# Minibinder variants against a GRF-like zinc ribbon domain-containing protein from Zymoseptoria

The target is the GRF-like zinc ribbon domain-containing protein from Zymoseptoria; the sequence used here may be one domain of it.

Target sequence: MVSINLPAGPAEPNCSRCGAHNDDLTRLITKTSNRNGNAGRPYLKCLPCERFVTFDDRRGTSANHQPCDCEKPSRLQLAGKAKGRKLHFVCATGTCGFYTAKVNGEGDVAVIEEDLIGRLAGLLI

Starting binder, 65 residues: GQQHQPLTPSQRANYEALLRELIARREELREVMRRQGGGASSAQRMQFELLEEYIREVRRRLAAQ

Every structure and every outcome on this page is computed; nothing here has been measured in an assay, so whether any of these designs really binds is unknown.

## 1. Alanine 13 to serine, alanine 17 to aspartate, tyrosine 54 to leucine

This variant carries three mutations, two on the binder's first helix and one on its second. Together they are predicted to be beneficial, and the variant becomes the new parent. Ala13 rests against the target's Asn104, Gly105 and Glu106; Ser13 stays beside Asn104 and adds a hydrogen bond to the backbone of Gly105. Ala17 only grazes the target, whereas Asp17 forms a salt bridge with the target's Lys102. On helix 2, Leu54 keeps the contacts of Tyr54 with target residues Arg119 and Leu123 and also reaches Leu120. The new pairing of opposite charges at position 17 may contribute, but the three mutations are not separated.

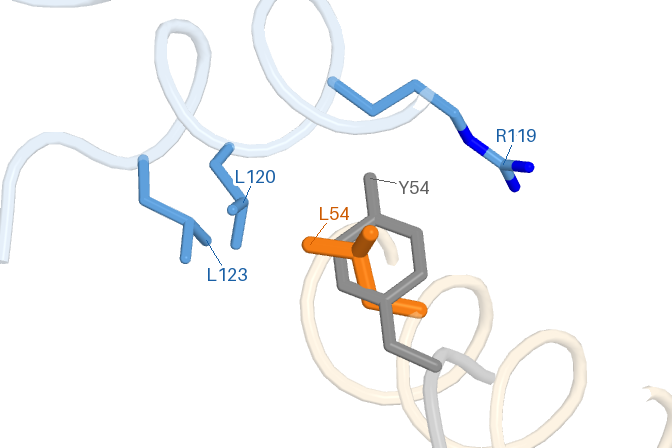
Close-up of tyrosine 54 to leucine, with the old side chain in gray, the new one in orange and the target's Arg119, Leu120 and Leu123 in blue. In every panel, a dashed line is a polar contact in that particular model; the discussion ignores those that don't recur across predictions.

## 2. Asparagine 14 to leucine, valine 32 to alanine, glutamine 47 to phenylalanine

Two mutations fall on helix 1 and one on helix 2. The variant is predicted to bind much worse, so the parent stays. In the parent, Asn14 hydrogen-bonds to the target's Asn104 and lies against Ala110; Leu14 merely brushes Leu123. Gln47 hydrogen-bonds to the target backbone at Gly122 and Leu124, while Phe47 sits against Glu113 and Leu116 instead. Position 32 has no lasting contact either way. The whole binder also settles differently on the target. Losing polar partners at 14 and 47 probably hurts, though the trial cannot say which mutation matters most.

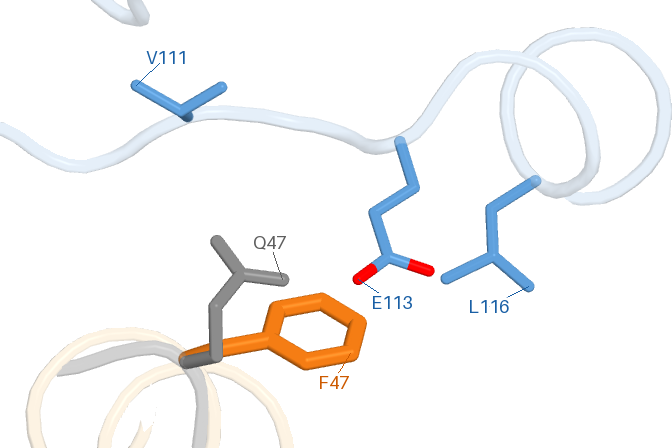
Close-up of glutamine 47 to phenylalanine, the old binder laid onto the new pose, with the target's Val111, Glu113 and Leu116.

## 3. Asparagine 14 to arginine, arginine 25 to lysine, glutamate 57 to isoleucine

Here two helix 1 positions and one helix 2 position change at once. This set is predicted to be strongly deleterious and is not carried forward. Arg14 finds no lasting partner on the target, where Asn14 had Asn104 and Ala110. Arg25 in the parent hydrogen-bonds to the target backbone at Arg58 and Thr61 and lies along Ile125; Lys25 instead forms salt bridges with the target's Glu113 and Asp115. Glu57 sits against Arg119, and Ile57 moves to Leu124. With the binder in a different pose, the new salt bridges evidently do not make up for what is lost, and no single mutation can be blamed.

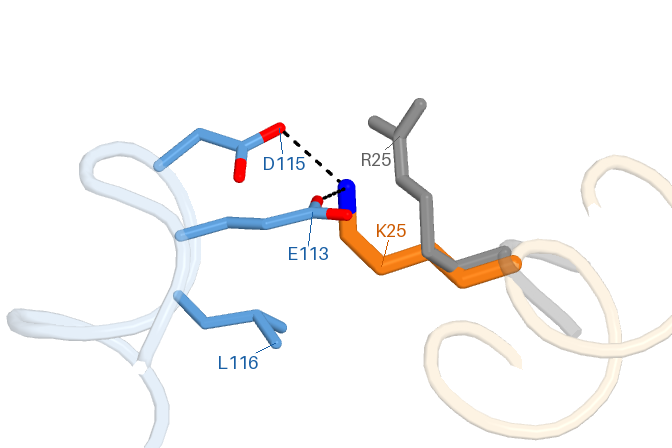
Close-up of arginine 25 to lysine, the old binder laid onto the new pose, with the target's Glu113, Asp115 and Leu116.

## 4. Serine 13 to lysine, tyrosine 15 to leucine, arginine 61 to alanine

This variant alters two residues of helix 1 and one near the end of helix 2. It ranks worse than the parent, which is kept. Ser13 gives up its hydrogen bond to the backbone of the target's Gly105, and Lys13 holds onto nothing. Tyr15 leaves the target's Glu113, with Leu15 lying against Leu123 instead. Arg61 forms a salt bridge with the target's Asp115, and Ala61 is too short to keep it. The binder shifts to another pose as well. Lost polar contacts are a likely factor, but the shares of the three mutations remain unknown.

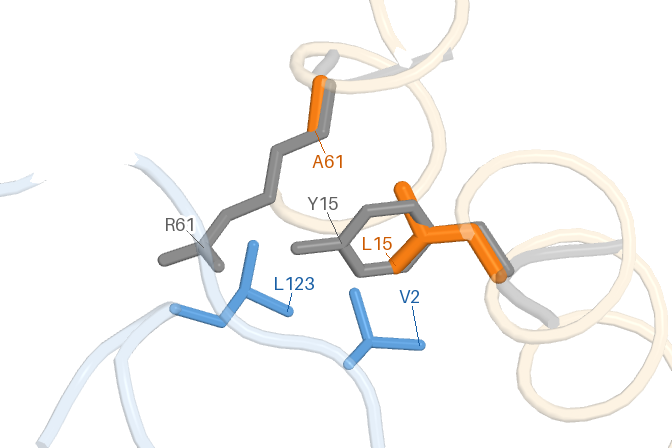
Close-up of arginine 61 to alanine and tyrosine 15 to leucine, the old binder laid onto the new pose, with the target's Val2 and Leu123.

## 5. Valine 58 to isoleucine

A single mutation on helix 2 makes the side chain slightly longer. It is predicted to be neutral, and the parent stands. Val58 has no steady contact with the target, while Ile58 reaches far enough to lie against the target's Leu116. Elsewhere, the binder's Arg25 is no longer close to the like-charged Arg58 of the target. Both changes look favorable on paper, yet the prediction does not move; the added greasy contact is probably too small to count.

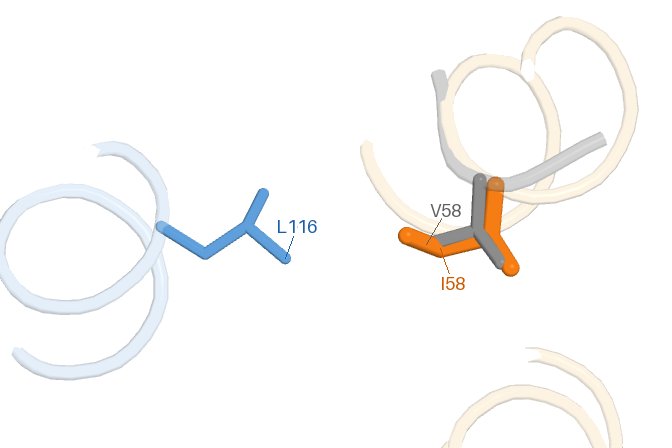
Close-up of valine 58 to isoleucine, with the target's Leu116.

## 6. Serine 42 to tryptophan

This variant places a large aromatic side chain at the start of helix 2. The mutation is predicted to be harmless but no improvement, so the parent is unchanged. Neither Ser42 nor Trp42 keeps a steady contact with the target. That suggests a position at the edge of the interface, where even a big change in size has little to act on.

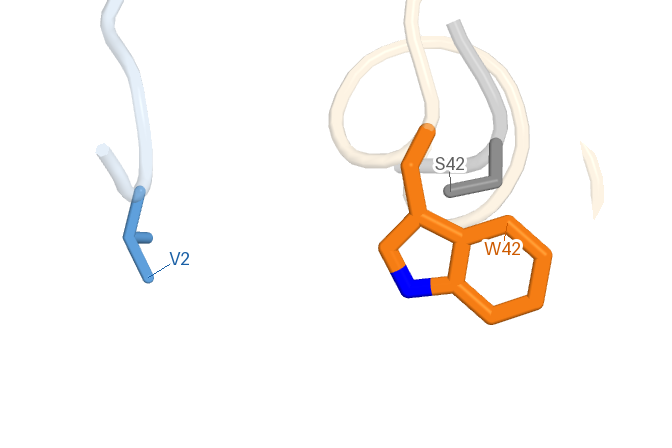
Close-up of serine 42 to tryptophan, with the target's Val2.

## 7. Serine 41 to asparagine

The mutation swaps one small polar residue for another in the loop between the helices. Its predicted effect is negligible, and the parent remains in place. Ser41 has no lasting contact in the parent; Asn41 makes only marginal contact with Ile4 and Asn5 near the start of the target chain. Such a slight touch would not be expected to shift binding much.

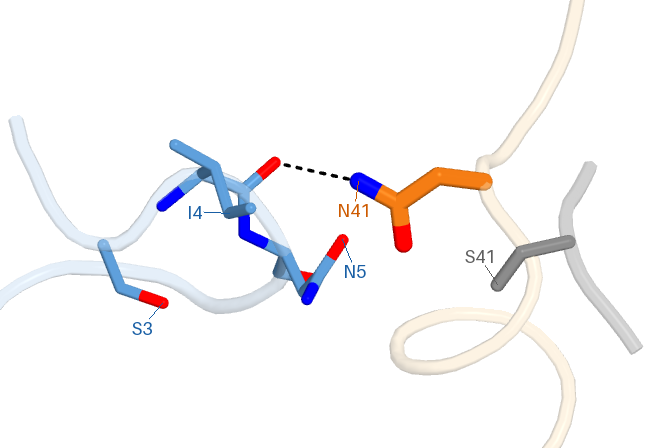
Close-up of serine 41 to asparagine, with the target's Ser3, Ile4 and Asn5.

## 8. Glycine 1 to alanine, glutamine 36 to asparagine, serine 41 to glycine

All three mutations lie in loops, one at the very start of the binder and two between its helices. As a set they rank level with the parent, which is retained. Gly1 grazes the target's Asp115 and Gln36 grazes Asn5; Ala1 and Asn36 lose even that. Position 41 is free of the target before and after. Since there is so little contact to lose, an unchanged prediction is unsurprising, although opposing small effects within the set cannot be excluded.

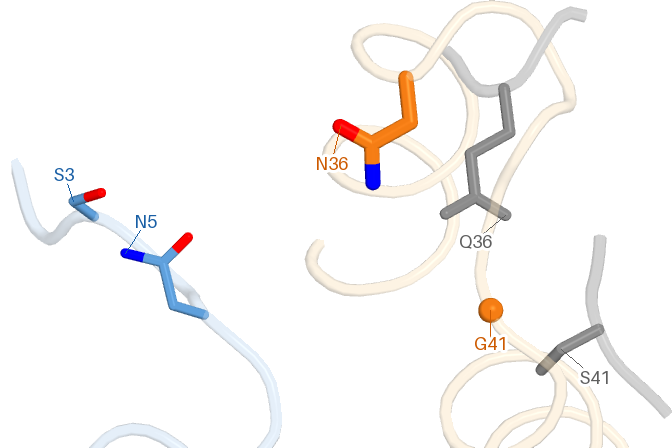
Close-up of glutamine 36 to asparagine and serine 41 to glycine, with the target's Ser3 and Asn5.

## 9. Glutamate 21 to isoleucine

On helix 1, a charged side chain gives way to a greasy one. The mutation is predicted to be neutral, and the parent is kept. Glu21 hydrogen-bonds to the target's His65 and lies against both His65 and Leu76. Ile21 keeps no more than a light touch on Leu76. The hydrogen bond to His65 therefore seems dispensable in the model, perhaps because it contributes little to begin with.

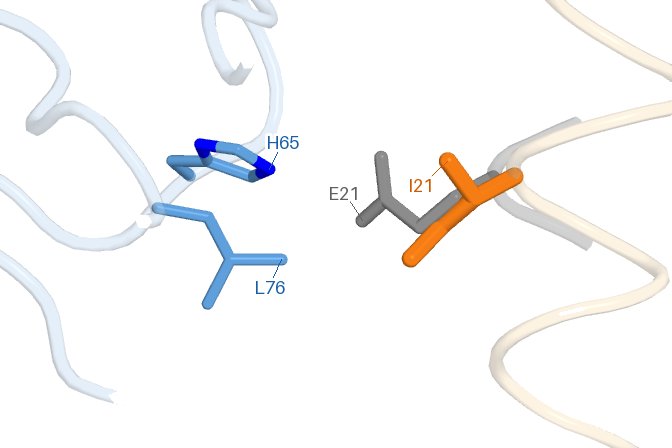
Close-up of glutamate 21 to isoleucine, with the target's His65 and Leu76.

## 10. Alanine 43 to tyrosine

This variant introduces an aromatic residue early in helix 2. It is predicted to bind about as well as the parent, which is not replaced. Ala43 has no steady partner, whereas Tyr43 nestles against the target's Leu6 and Leu124. At the same time, the binder's Leu54 loses its contact with the target's Leu123. The gain and the loss may roughly cancel.

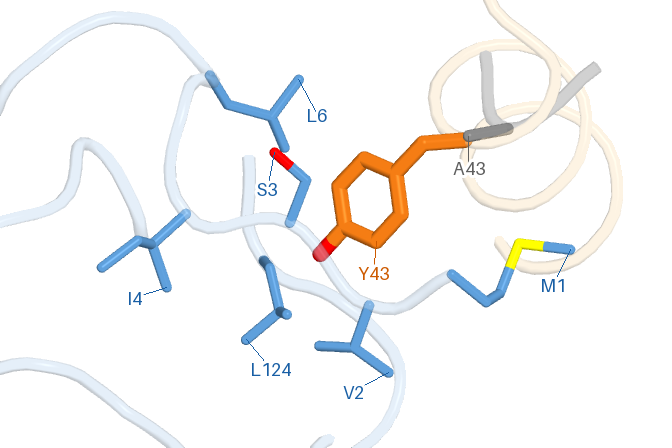
Close-up of alanine 43 to tyrosine, with the target's Met1, Val2, Ser3, Ile4, Leu6 and Leu124.

## 11. Arginine 61 to methionine

One mutation near the end of helix 2 replaces a positive charge with a flexible, uncharged side chain. It is predicted to boost binding, and the variant becomes the new parent. Locally this is puzzling: Arg61 has a salt bridge with the target's Asp115 and contact with Leu116, while Met61 just skims Asp115. Other binder residues gain, however. Ser10 now touches the target's Glu106, Tyr15 reaches Leu116 and Gln47 reaches Leu6, against the loss of Leu54's contact with Leu123. These distant gains may outweigh the salt bridge, but the contacts at position 61 itself do not explain the result.

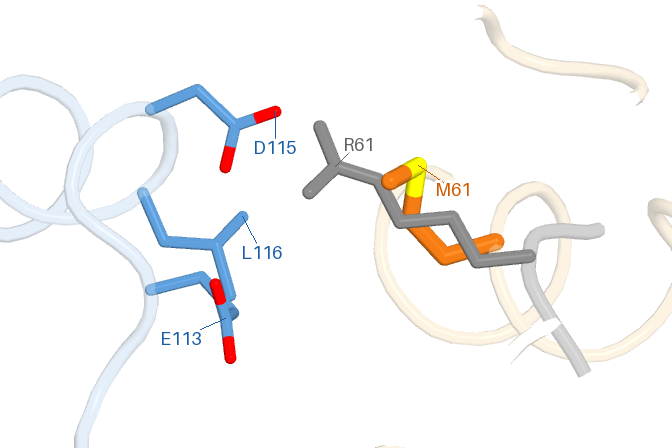
Close-up of arginine 61 to methionine, with the target's Glu113, Asp115 and Leu116.

## 12. Asparagine 14 to valine

This variant tests position 14 of helix 1 alone, trading a polar side chain for a greasy one of similar size. The mutation is predicted to be severely harmful, and the parent holds. Asn14 hydrogen-bonds to the target's Asn104 and lies against Ala110. With Val14 the model does not settle on a trustworthy placement of the binder, so no new contacts can be read. Valine's side chain cannot hydrogen-bond, and the loss of that link to Asn104 is the likeliest reason.

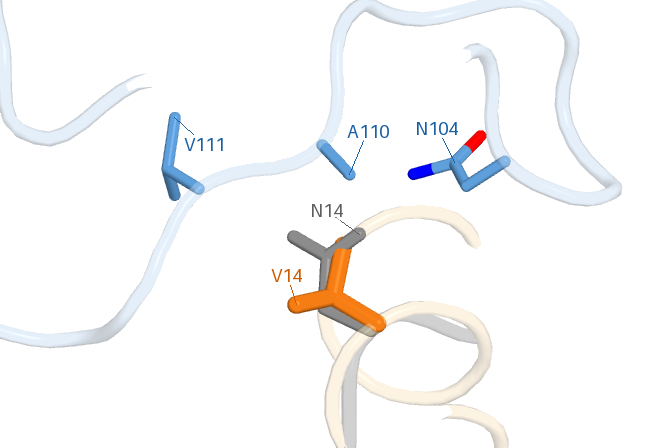
Close-up of asparagine 14 to valine, the variant laid onto the earlier design's pose, with the target's Asn104, Ala110 and Val111.

## 13. Glutamate 21 to asparagine, glutamate 28 to methionine, valine 32 to methionine

Three helix 1 positions change together, and two negative charges disappear. The variant is predicted to bind much worse, leaving the parent as it was. Asn21 loses the hydrogen bond to the target's His65. Glu28 has a salt bridge with the target's Arg58, while Met28 only skirts Pro7. Met32 does settle against Pro7, which Val32 scarcely meets. The missing charge pair with Arg58 is a plausible cause, but this trial does not isolate it.

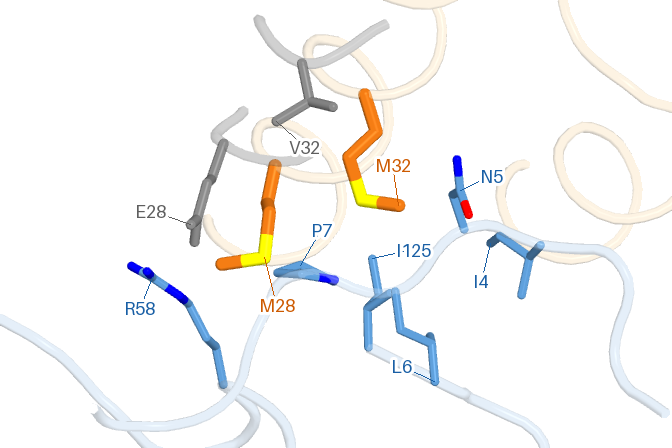
Close-up of valine 32 to methionine and glutamate 28 to methionine, with the target's Ile4, Asn5, Leu6, Pro7, Arg58 and Ile125.

## 14. Leucine 18 to alanine, glutamine 36 to methionine, leucine 54 to phenylalanine

This set touches helix 1, the loop and helix 2. It ranks far worse than the parent and is dropped. Leu18 sits against the target's Ile112; the smaller Ala18 ends up by Arg119. Gln36 gives up its contact with Ile4, and Met36 finds no steady replacement. Phe54 meets the target's Ile112, Leu120 and Leu124, where Leu54 meets Arg119 and Leu120. The binder adopts a different pose, perhaps because the greasy side chains no longer fit together as before; the mutations cannot be judged separately.

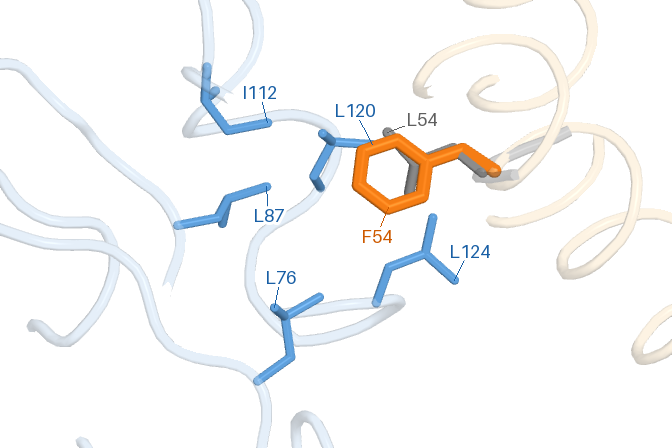
Close-up of leucine 54 to phenylalanine, the old binder laid onto the new pose, with the target's Leu76, Leu87, Ile112, Leu120 and Leu124.

## 15. Proline 9 to phenylalanine, tyrosine 15 to leucine, valine 32 to threonine

All three mutations are on helix 1. Their combined effect is predicted to be heavily deleterious, so the parent continues. Pro9 lies against the target's Glu106, but Phe9 has no steady contact. Tyr15 touches Glu113 and Leu116; Leu15 turns up against Leu123, as it does in variant 4. Thr32 loses Val32's faint contact with Pro7. The binder is again placed differently, and the loss of contacts near the start of helix 1 may be part of the reason, with no mutation singled out.

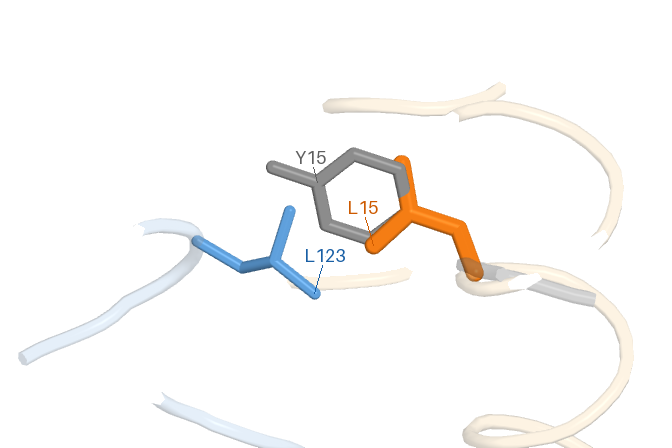
Close-up of tyrosine 15 to leucine, the old binder laid onto the new pose, with the target's Leu123.

## 16. Glutamate 28 to glutamine

This single mutation on helix 1 keeps the size of the side chain and removes its charge. It is predicted to diminish binding greatly, and the parent is retained. Glu28 forms a salt bridge with the target's Arg58, whereas Gln28 has no lasting contact, and the binder takes up a different pose. Because shape barely changes, the lost negative charge is the probable cause.

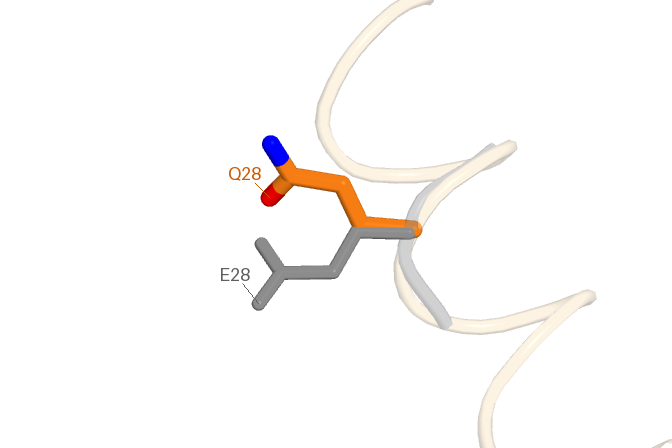
Close-up of glutamate 28 to glutamine, the old binder laid onto the new pose; no target residue is close enough to be drawn.

## 17. Arginine 25 to methionine

The last variant replaces a charged helix 1 residue with an uncharged one. The mutation is predicted to be very harmful, and the parent is not displaced. Arg25 hydrogen-bonds to the backbone of the target's Thr61 and lies along Ile125, despite the like charge of Arg58 nearby. Met25 keeps Ile125 and adds Leu123 but cannot make the hydrogen bond. Contacts of Ser10 with the target's Glu106 and of Glu57 with Leu116 vanish too. Greasy contact alone apparently does not replace arginine's polar reach.

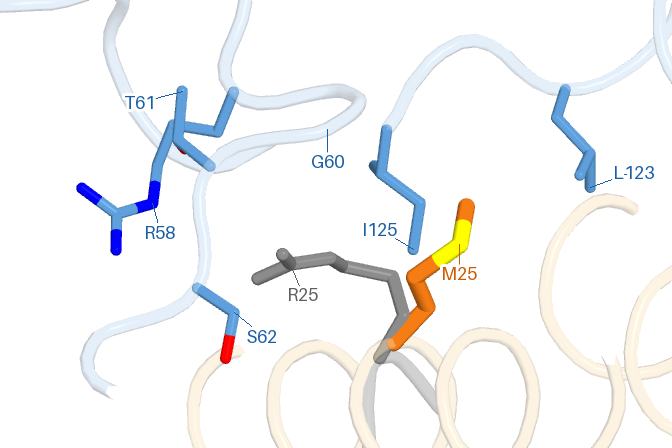
Close-up of arginine 25 to methionine, with the target's Arg58, Gly60, Thr61, Ser62, Leu123 and Ile125.

## The best design

The overall best is the parent from variant 11, which carries Ser13, Asp17, Leu54 and Met61. It is predicted to bind far better than the starting design.

Final binder: GQQHQPLTPSQRSNYEDLLRELIARREELREVMRRQGGGASSAQRMQFELLEELIREVRRMLAAQ

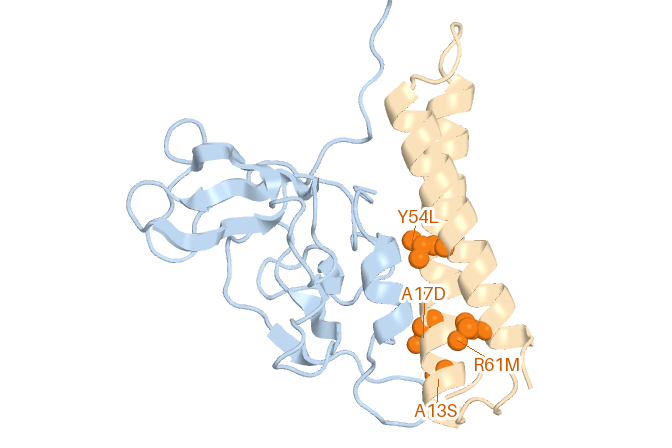
The whole final complex, with the target in pale blue, the binder in pale orange and the side chains that differ from the start as orange spheres.

## What this target wants from a binder

The predictions favor a first helix that meets the target with specific polar and charged side chains. Position 14 wants asparagine, beside the target's Asn104: valine alone is very harmful, and leucine and arginine fail in company. Position 28 wants a negative charge facing Arg58, since even glutamine is costly. Position 25 wants arginine, which reaches the backbone of Thr61; methionine alone fails, and lysine fails within a set. Serine 13 and aspartate 17, near Gly105 and Lys102, belong to a helpful set but are unproven individually.

The second helix offers a greasier face. Leu50 and Leu51 lie against the target's Leu123 but were never varied. Gln47 adds hydrogen bonds to the target backbone, and its one replacement came in a failing set. Leucine at 54 appears in a helpful set and phenylalanine in a harmful one, a lean rather than a proof. At 61, methionine is favored over arginine, while alanine was tested only in company.

Positions 21, 41, 42, 43 and 58 each tolerate at least one substitution, so they look like poor places to seek large gains. What to avoid is stripping the polar or charged groups from 14, 25 and 28, or assuming that extra greasy contact will help: Ile58 and Tyr43 both gain it without any predicted benefit.